Target, the photolyase/cryptochrome alpha/beta domain of Arabidopsis thaliana cryptochrome DASH (chloroplastic/mitochondrial): GVTILWFRNDLRVLDNDALYKAWSSSDTILPVYCLDPRLFHTTHFFNFPKTGALRGGFLMECLVDLRKNLMKRGLNLLIRSGKPEEILPSLAKDFGARTVFAHKETCSEEVDVERLVNQGLKRVGNSTKLELIWGSTM

Starting design, a 91-residue minibinder: GGKVVEISEEEKERLAKILNKKAEEIFQEVQKAPKGDKEALSKLRKRMLRLYRIAKKYGVYNQEIKARFSRLMTLLAERKGPYYYLDEEDQ

Here is the predicted structure of the unmutated complex.
Amino acid sequence: GVTILWFRNDLRVLDNDALYKAWSSSDTILPVYCLDPRLFHTTHFFNFPKTGALRGGFLMECLVDLRKNLMKRGLNLLIRSGKPEEILPSLAKDFGARTVFAHKETCSEEVDVERLVNQGLKRVGNSTKLELIWGSTM
Amino acid sequence: GGKVVEISEEEKERLAKILNKKAEEIFQEVQKAPKGDKEALSKLRKRMLRLYRIAKKYGVYNQEIKARFSRLMTLLAERKGPYYYLDEEDQ
């Protein structure tokens, strides 16, 4: 079956447990990154735009490197702008995905997005499961 | 969906070459399809799924073919849009 591999903060190919599990457990993988503008706005309480611009440029460099490394392995990376809880269920429905793999996050904002993605997957009724991989202690 | 059909190793090699050629043809057609043309992209996806079923039926779905089909699936998703391109010159 088809598996969606949702890249979050784990923008690397080497030692990536979610990538390994998605590849080993499925016939086809669809690697995706969601550019979620909500995560860029939550910390600008004191209005320091310098941080946003520098972080945006670094993120884009990381995404270019990730895509290049995936292409060396014969894959590619889908980049979508928007909310993961809208993007991932839509992709899952369109391509008949059985599973969405991602690394488990611990910050409250990122955990909230996991909950919203799970709700979105249930709403489309495609029986797609969100599988969160714990990478902190191995 | 049935059991894997046994064929000779020579027949498997020939089939794998045919499947790789046909997958490349589909890849080229996806690149030419208008962005957002859902019907055209759906037909191309159905052709890819037929090749996938053949590969599974005769036991020729290896890591190389898996990577090729995964890349094709990513291109199909990209062509359905909307999406963000990192660098339009690389597309």
């Amino acid at each position: 079956g088809v598996t969606i591999l949702w890249f979050r903060n784990d923008l690397r190919v080497l030692d990536n447990d979610a990538l390994y599990k998605a590849w080993s457990s499925s016939d086809t993988i669809l690697p995706v990154y969601c550019l979620d503008p909500r995560l860029f706005h939550t910390t600008h309480f004191f209005n320091f735009p310098k941080t946003g611009a520098l972080r945006g440029g670094f993120l884009m460099e990381c995404l270019v490197d990730l895509r290049k490394n995936l292409m060396k392995r014969g894959l590619n990376l889908l980049i979508r702008s928007g909310k993961p809880e809208e993007i991932l269920p839509s992709l899952a429905k369109d391509f008949g995905a059985r599973t969405v793999f991602a690394h488990k996050e611990t910050c409250s904002e990122e955990v909230d997005v996991e909950r919203l993605v799970n709700q979105g997957l249930k709403r489309v009724g495609n029986s797609t499961k969100l599988e969160l991989i714990w990478g902190s202690t191995m | 969906g049935g059991k894997v059909v046994e064929i000779s190793e020579e027949e498997k090699e020939r089939l794998a070459k045919i499947l790789n050629k046909k997958a490349e043809e589909i890849f080229q057609e996806v690149q030419k399809a208008p962005k957002g043309d859902k019907e055209a992209l759906s037909k191309l996806r159905k052709r890819m799924l037929r090749l996938y079923r053949i590969a599974k039926k005769y036991g020729v779905y290896n890591q190389e073919i898996k990577a090729r089909f995964s890349r094709l699936m990513t291109l199909l998703a990209e062509r359905k849009g909307p999406y963000y391109y990192l660098d339009e010159e690389d597309q």

The site comprised target strand residues T28 to P31 and L78 to S81, with nearby helices and loops that presented the aromatic W23 and F95 and the acidic D27 and D94. Binder helix 3 lay across it, helix 2 reached target D27 and F95, and the C-terminal loop followed target L78 to R80. All structures and binding outcomes here were computed, not measured.

Trial 1 introduced L76T and Y84I into the binder, and predicted affinity was compromised. Position 76, in helix 3, only grazed target F95 with either side chain. In the C-terminal loop, Y84 had rested against target L35, M60 and I79, sharing a backbone hydrogen bond with I79. Isoleucine lay against target I79, R80 and S81 without that bond, which suggested that the loop edit was the costlier one.

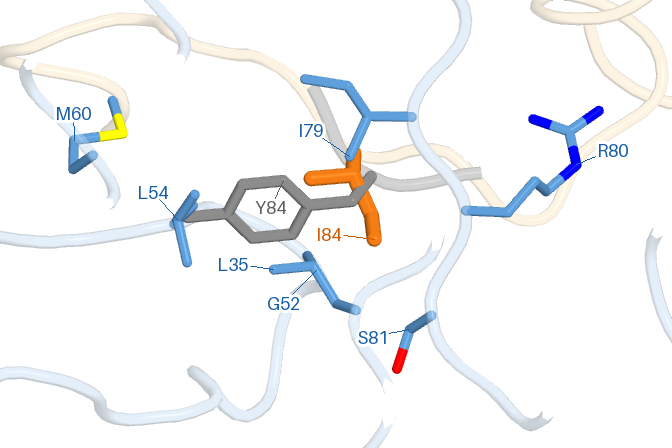
Y84I near target L35, M60, I79, R80 and S81, with the old side chain gray, the new one orange and target residues blue. Here and below, any dashes link polar atoms that lie close in one sampled model; a bond that most other predictions lack is treated as absent in the text.

In trial 2, the Q63I and S70M variant was predicted to lose much of its affinity. Both helix 3 residues had made hydrogen bonds, Q63 to target W23 and S70 to the backbone of target I29. The hydrophobic replacements could not donate such bonds, a plausible cause, although the variant could not be placed reliably on the target.

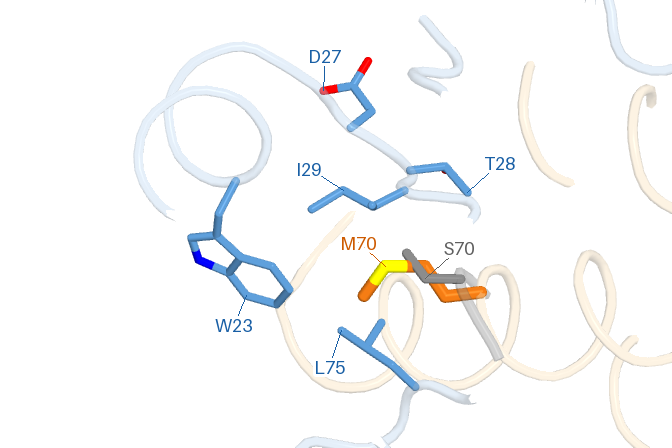
S70M with target W23, D27, T28, I29 and L75.

Carrying Y52N, K66T and T74D in trial 3, the binder was severely impaired in modelled binding, and its position was uncertain. Y52 in helix 2 had hydrogen-bonded to target D27, and K66 in helix 3 to the backbone of target W23 and S26. Shorter side chains may have fallen out of reach, while aspartate put a charge where T74 had met target L30, L77 and L78.

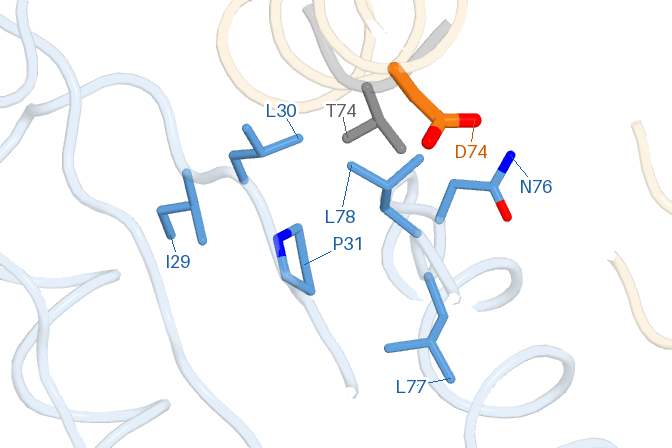
T74D with target L30, N76, L77 and L78.

For trial 4, the computed effect of V60F, S70V and Y83F was strongly unfavorable, and no dependable complex emerged. Of the binder's loop residues, V60 had made no lasting contact and Y83 had leaned on target L78. Valine at 70 removed the hydroxyl that bonded to target I29, a loss shared with trial 2 but isolated in neither.

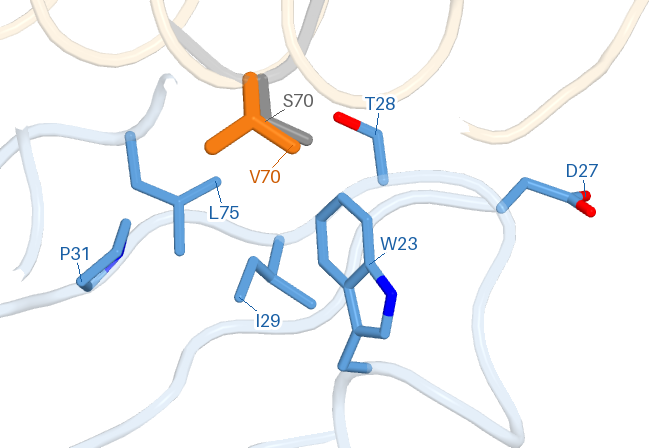
S70V with target T28, I29, P31 and L75.

Predicted affinity following Q63W, T74F and A77V in trial 5 turned out far lower. All three enlarged helix 3 residues: Q63 beside target W23, T74 against target L30 and L78, and A77 against target L30 and F95. Rigid rings and a branched valine may have fitted poorly, but there was no trustworthy structure to confirm this.

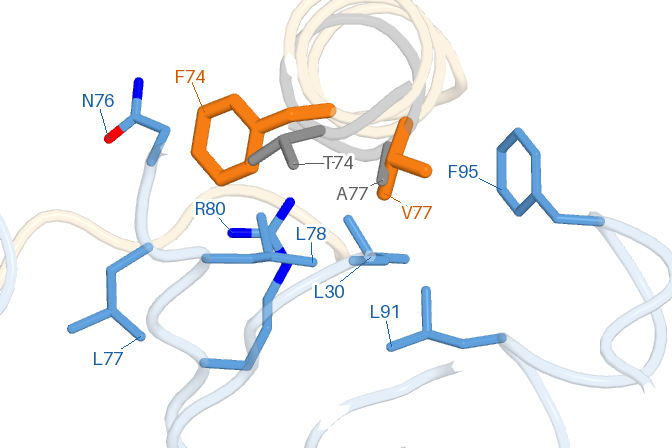
T74F and A77V with target L30, N76, L78 and F95.

Trial 6 applied Y52M and Y61H to the still unchanged starting design, and predicted binding moved sharply upward. Both tyrosines, in helix 2 and the following loop, had hydrogen-bonded to target D27. M52 only brushed target V2 and T28, and H61 target D27. The binder shifted, however, bringing its M48 and L49 onto target F95, so better hydrophobic packing may have outweighed the lost bonds. Both edits were carried forward.

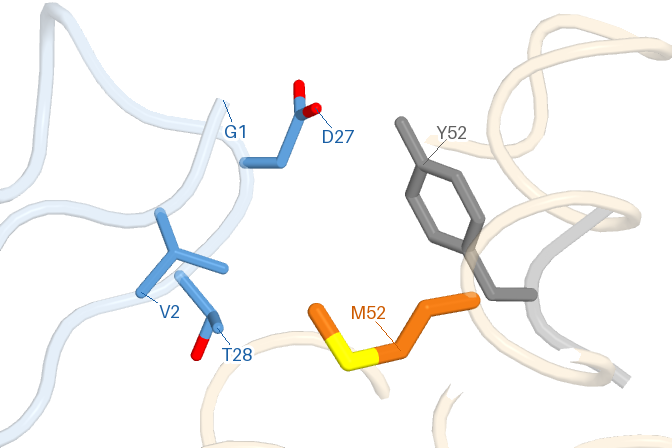
Y52M with target V2, D27 and T28.

Introduced in trial 7, K66W and Y85F improved the predicted affinity. K66 had lain against target W23 and D27. Tryptophan spread over target L19, A22, W23, T28, I29 and L75 and hydrogen-bonded to S26, as suits a broad ring bearing a polar NH. Loop position 85 had no stable contact before or after, making W66 the likelier contributor, though it was not tested alone. Both edits were kept.

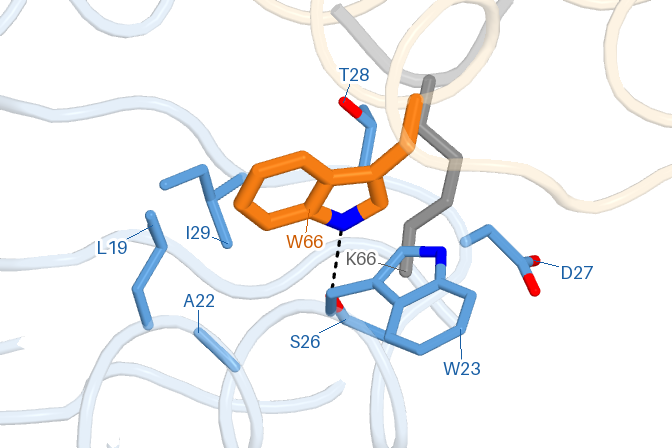
K66W with target L19, A22, W23, S26 and I29.

The F69L, S70L and L86M variant of trial 8 was expected to lose affinity heavily, and its binding mode was unresolved. F69 in helix 3 had touched target T28, and L86 in the C-terminal loop target R67. Again a hydrophobic residue replaced S70, consistent with a need for a small hydrogen-bond donor beside the backbone of target I29.

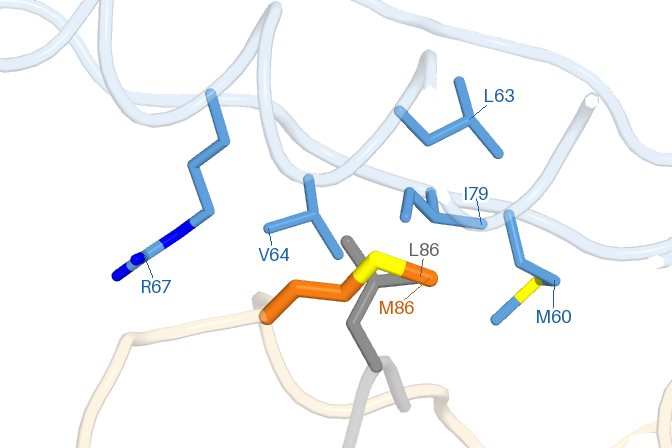
L86M with target L63, V64, R67 and I79.

With H61Y and G81N in trial 9, modelled binding was essentially unchanged from the best design so far. The restored tyrosine touched target D27 but gave up the hydrogen bonds that H61 had by then formed with target W23. In the C-terminal loop, N81 settled against target R80, which glycine had scarcely reached, and the binder moved to form a salt bridge from its E78 to target R67. Gains and losses may have cancelled; neither edit was retained.

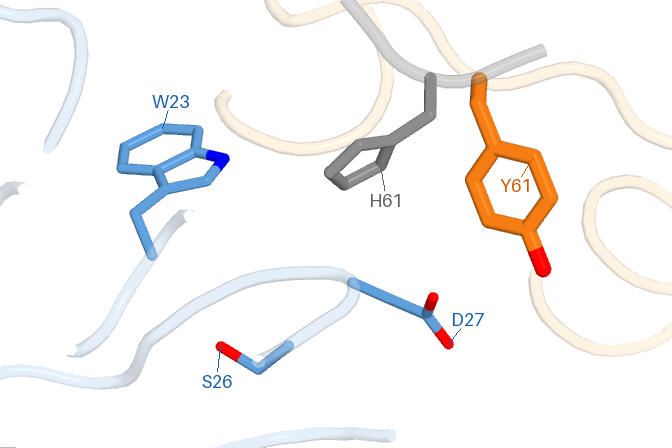
H61Y with target W23, S26 and D27.

In trial 10, the predicted effect of W66K and A67I was unfavorable. Lysine recovered its hydrogen bonds to the backbone of target W23 and S26 but surrendered the ring's contacts with target L19, A22, I29 and L75. Next to it in helix 3, I67 reached target W23 as well as G74. That apparently did not compensate, and the salt bridge from binder K56 to target D27 also disappeared.

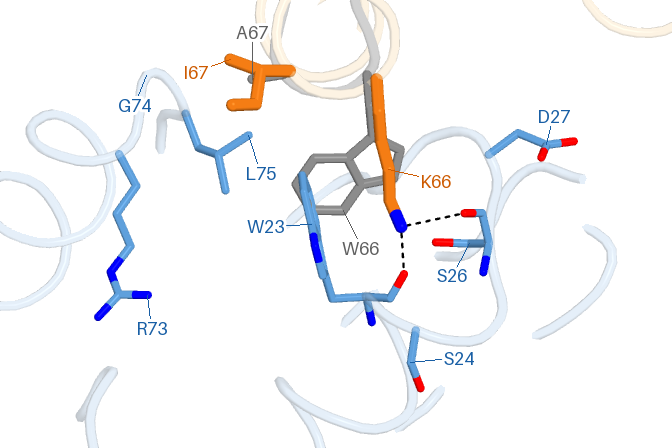
W66K and A67I with target W23, S26, D27 and G74.

Computed affinity following R45S and W66K in trial 11 turned out about the same. R45 in helix 2 had bonded to the backbone of target D94 and rested on F95, which serine barely reached, and lysine again covered less of the target than tryptophan. A shift brought binder F85 onto target S90 and L91, perhaps offsetting these losses. W66 was thus not indispensable, but the edits were not adopted.

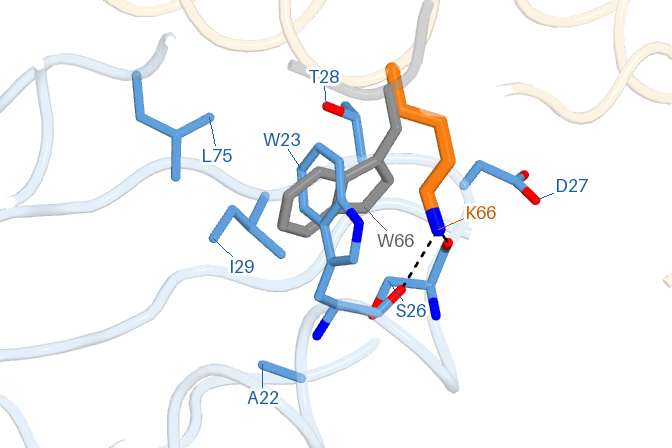
W66K with target A22, W23, S26, I29 and L75.

Trial 12 combined R45W and N62L, and predicted binding went steeply downward. Tryptophan replaced a flexible cation beside target D94 and F95, while leucine replaced a loop asparagine that had only skimmed target W23. Since serine had been tolerated at 45, excess bulk there or a disturbed loop seemed likelier than loss of charge, but no credible complex was available to distinguish them.

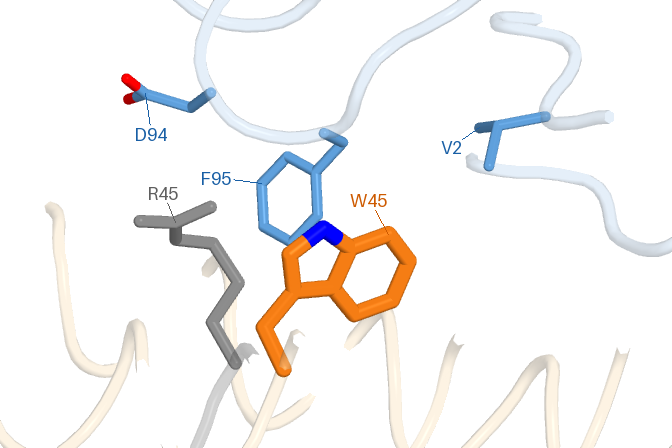
R45W with target V2, D94 and F95.

Introduced together in trial 13, Q63Y, T74M and E88Y slightly improved the predicted affinity. In helix 3, Y63 kept the contact with target W23 and added packing and a hydrogen bond to target R73, the latter through its backbone. M74 extended threonine's contacts with target N76 and L78 to L30, P31 and L75; a flexible, uncharged chain may suit this patch better than aspartate or phenylalanine. Y88 met target K68, whereas that loop position had lacked a steady partner. The binder also shifted, and no single edit could be credited. All three were carried forward.

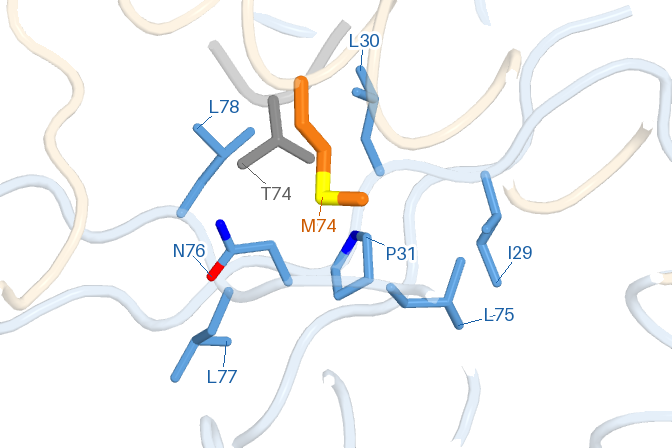
T74M with target L30, P31, L75, N76 and L78.

In trial 14, the R45N and D90W variant probably lost affinity, according to the prediction. Asparagine still touched target F95 but lacked arginine's hydrogen bond to the backbone of target D94. Binder position 90, near the C terminus, engaged the target steadily in neither form. As serine had also lost that bond without a net penalty, the contacts did not clearly explain the result. Neither edit was kept.

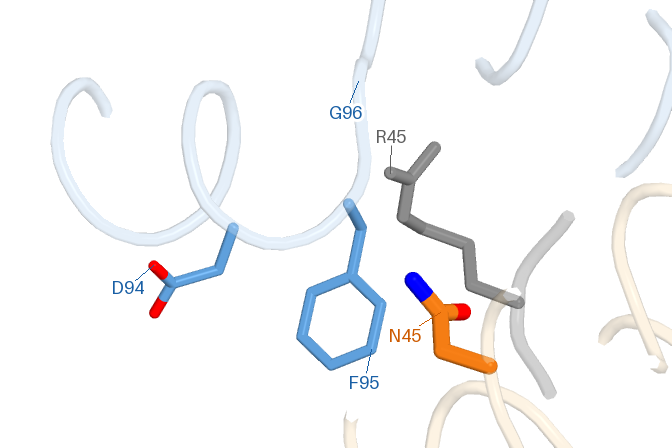
R45N with target D94, F95 and G96.

The best design overall was that of trial 13: GGKVVEISEEEKERLAKILNKKAEEIFQEVQKAPKGDKEALSKLRKRMLRLMRIAKKYGVHNYEIWARFSRLMMLLAERKGPYYFLDYEDQ

It carried Y52M, Y61H, Q63Y, K66W, T74M, Y85F and E88Y, and was predicted to bind far better than the starting design, with a confidently modelled interface.

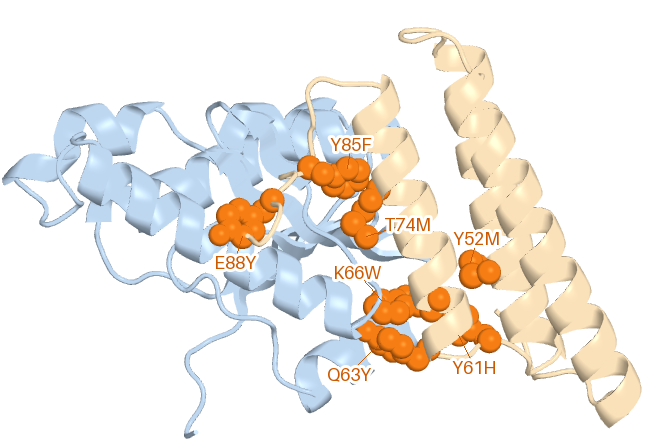
The final complex, with the target pale blue, the binder pale orange and side chains that differ from the start as orange spheres.

The predictions favored an interface carried by binder helix 3: a small hydroxyl at 70 for the backbone of target I29, tryptophan at 66 and tyrosine at 63 around target W23, and flexible methionine at 74 between target L30 and L78. The largest gain came from methionine at 52 with histidine at 61, replacing two tyrosines near target D27. Binder K56 and K80 supplied positive partners for target D27 and D94, while Y84 and L86 held the C-terminal loop against target I79. The predictions most consistently disfavored larger hydrophobic residues at 70. Designs with aspartate or phenylalanine at 74, isoleucine or tryptophan at 63, tryptophan at 45 or isoleucine at 84 also fared poorly, although every one of these preferences was inferred from edits made in combination.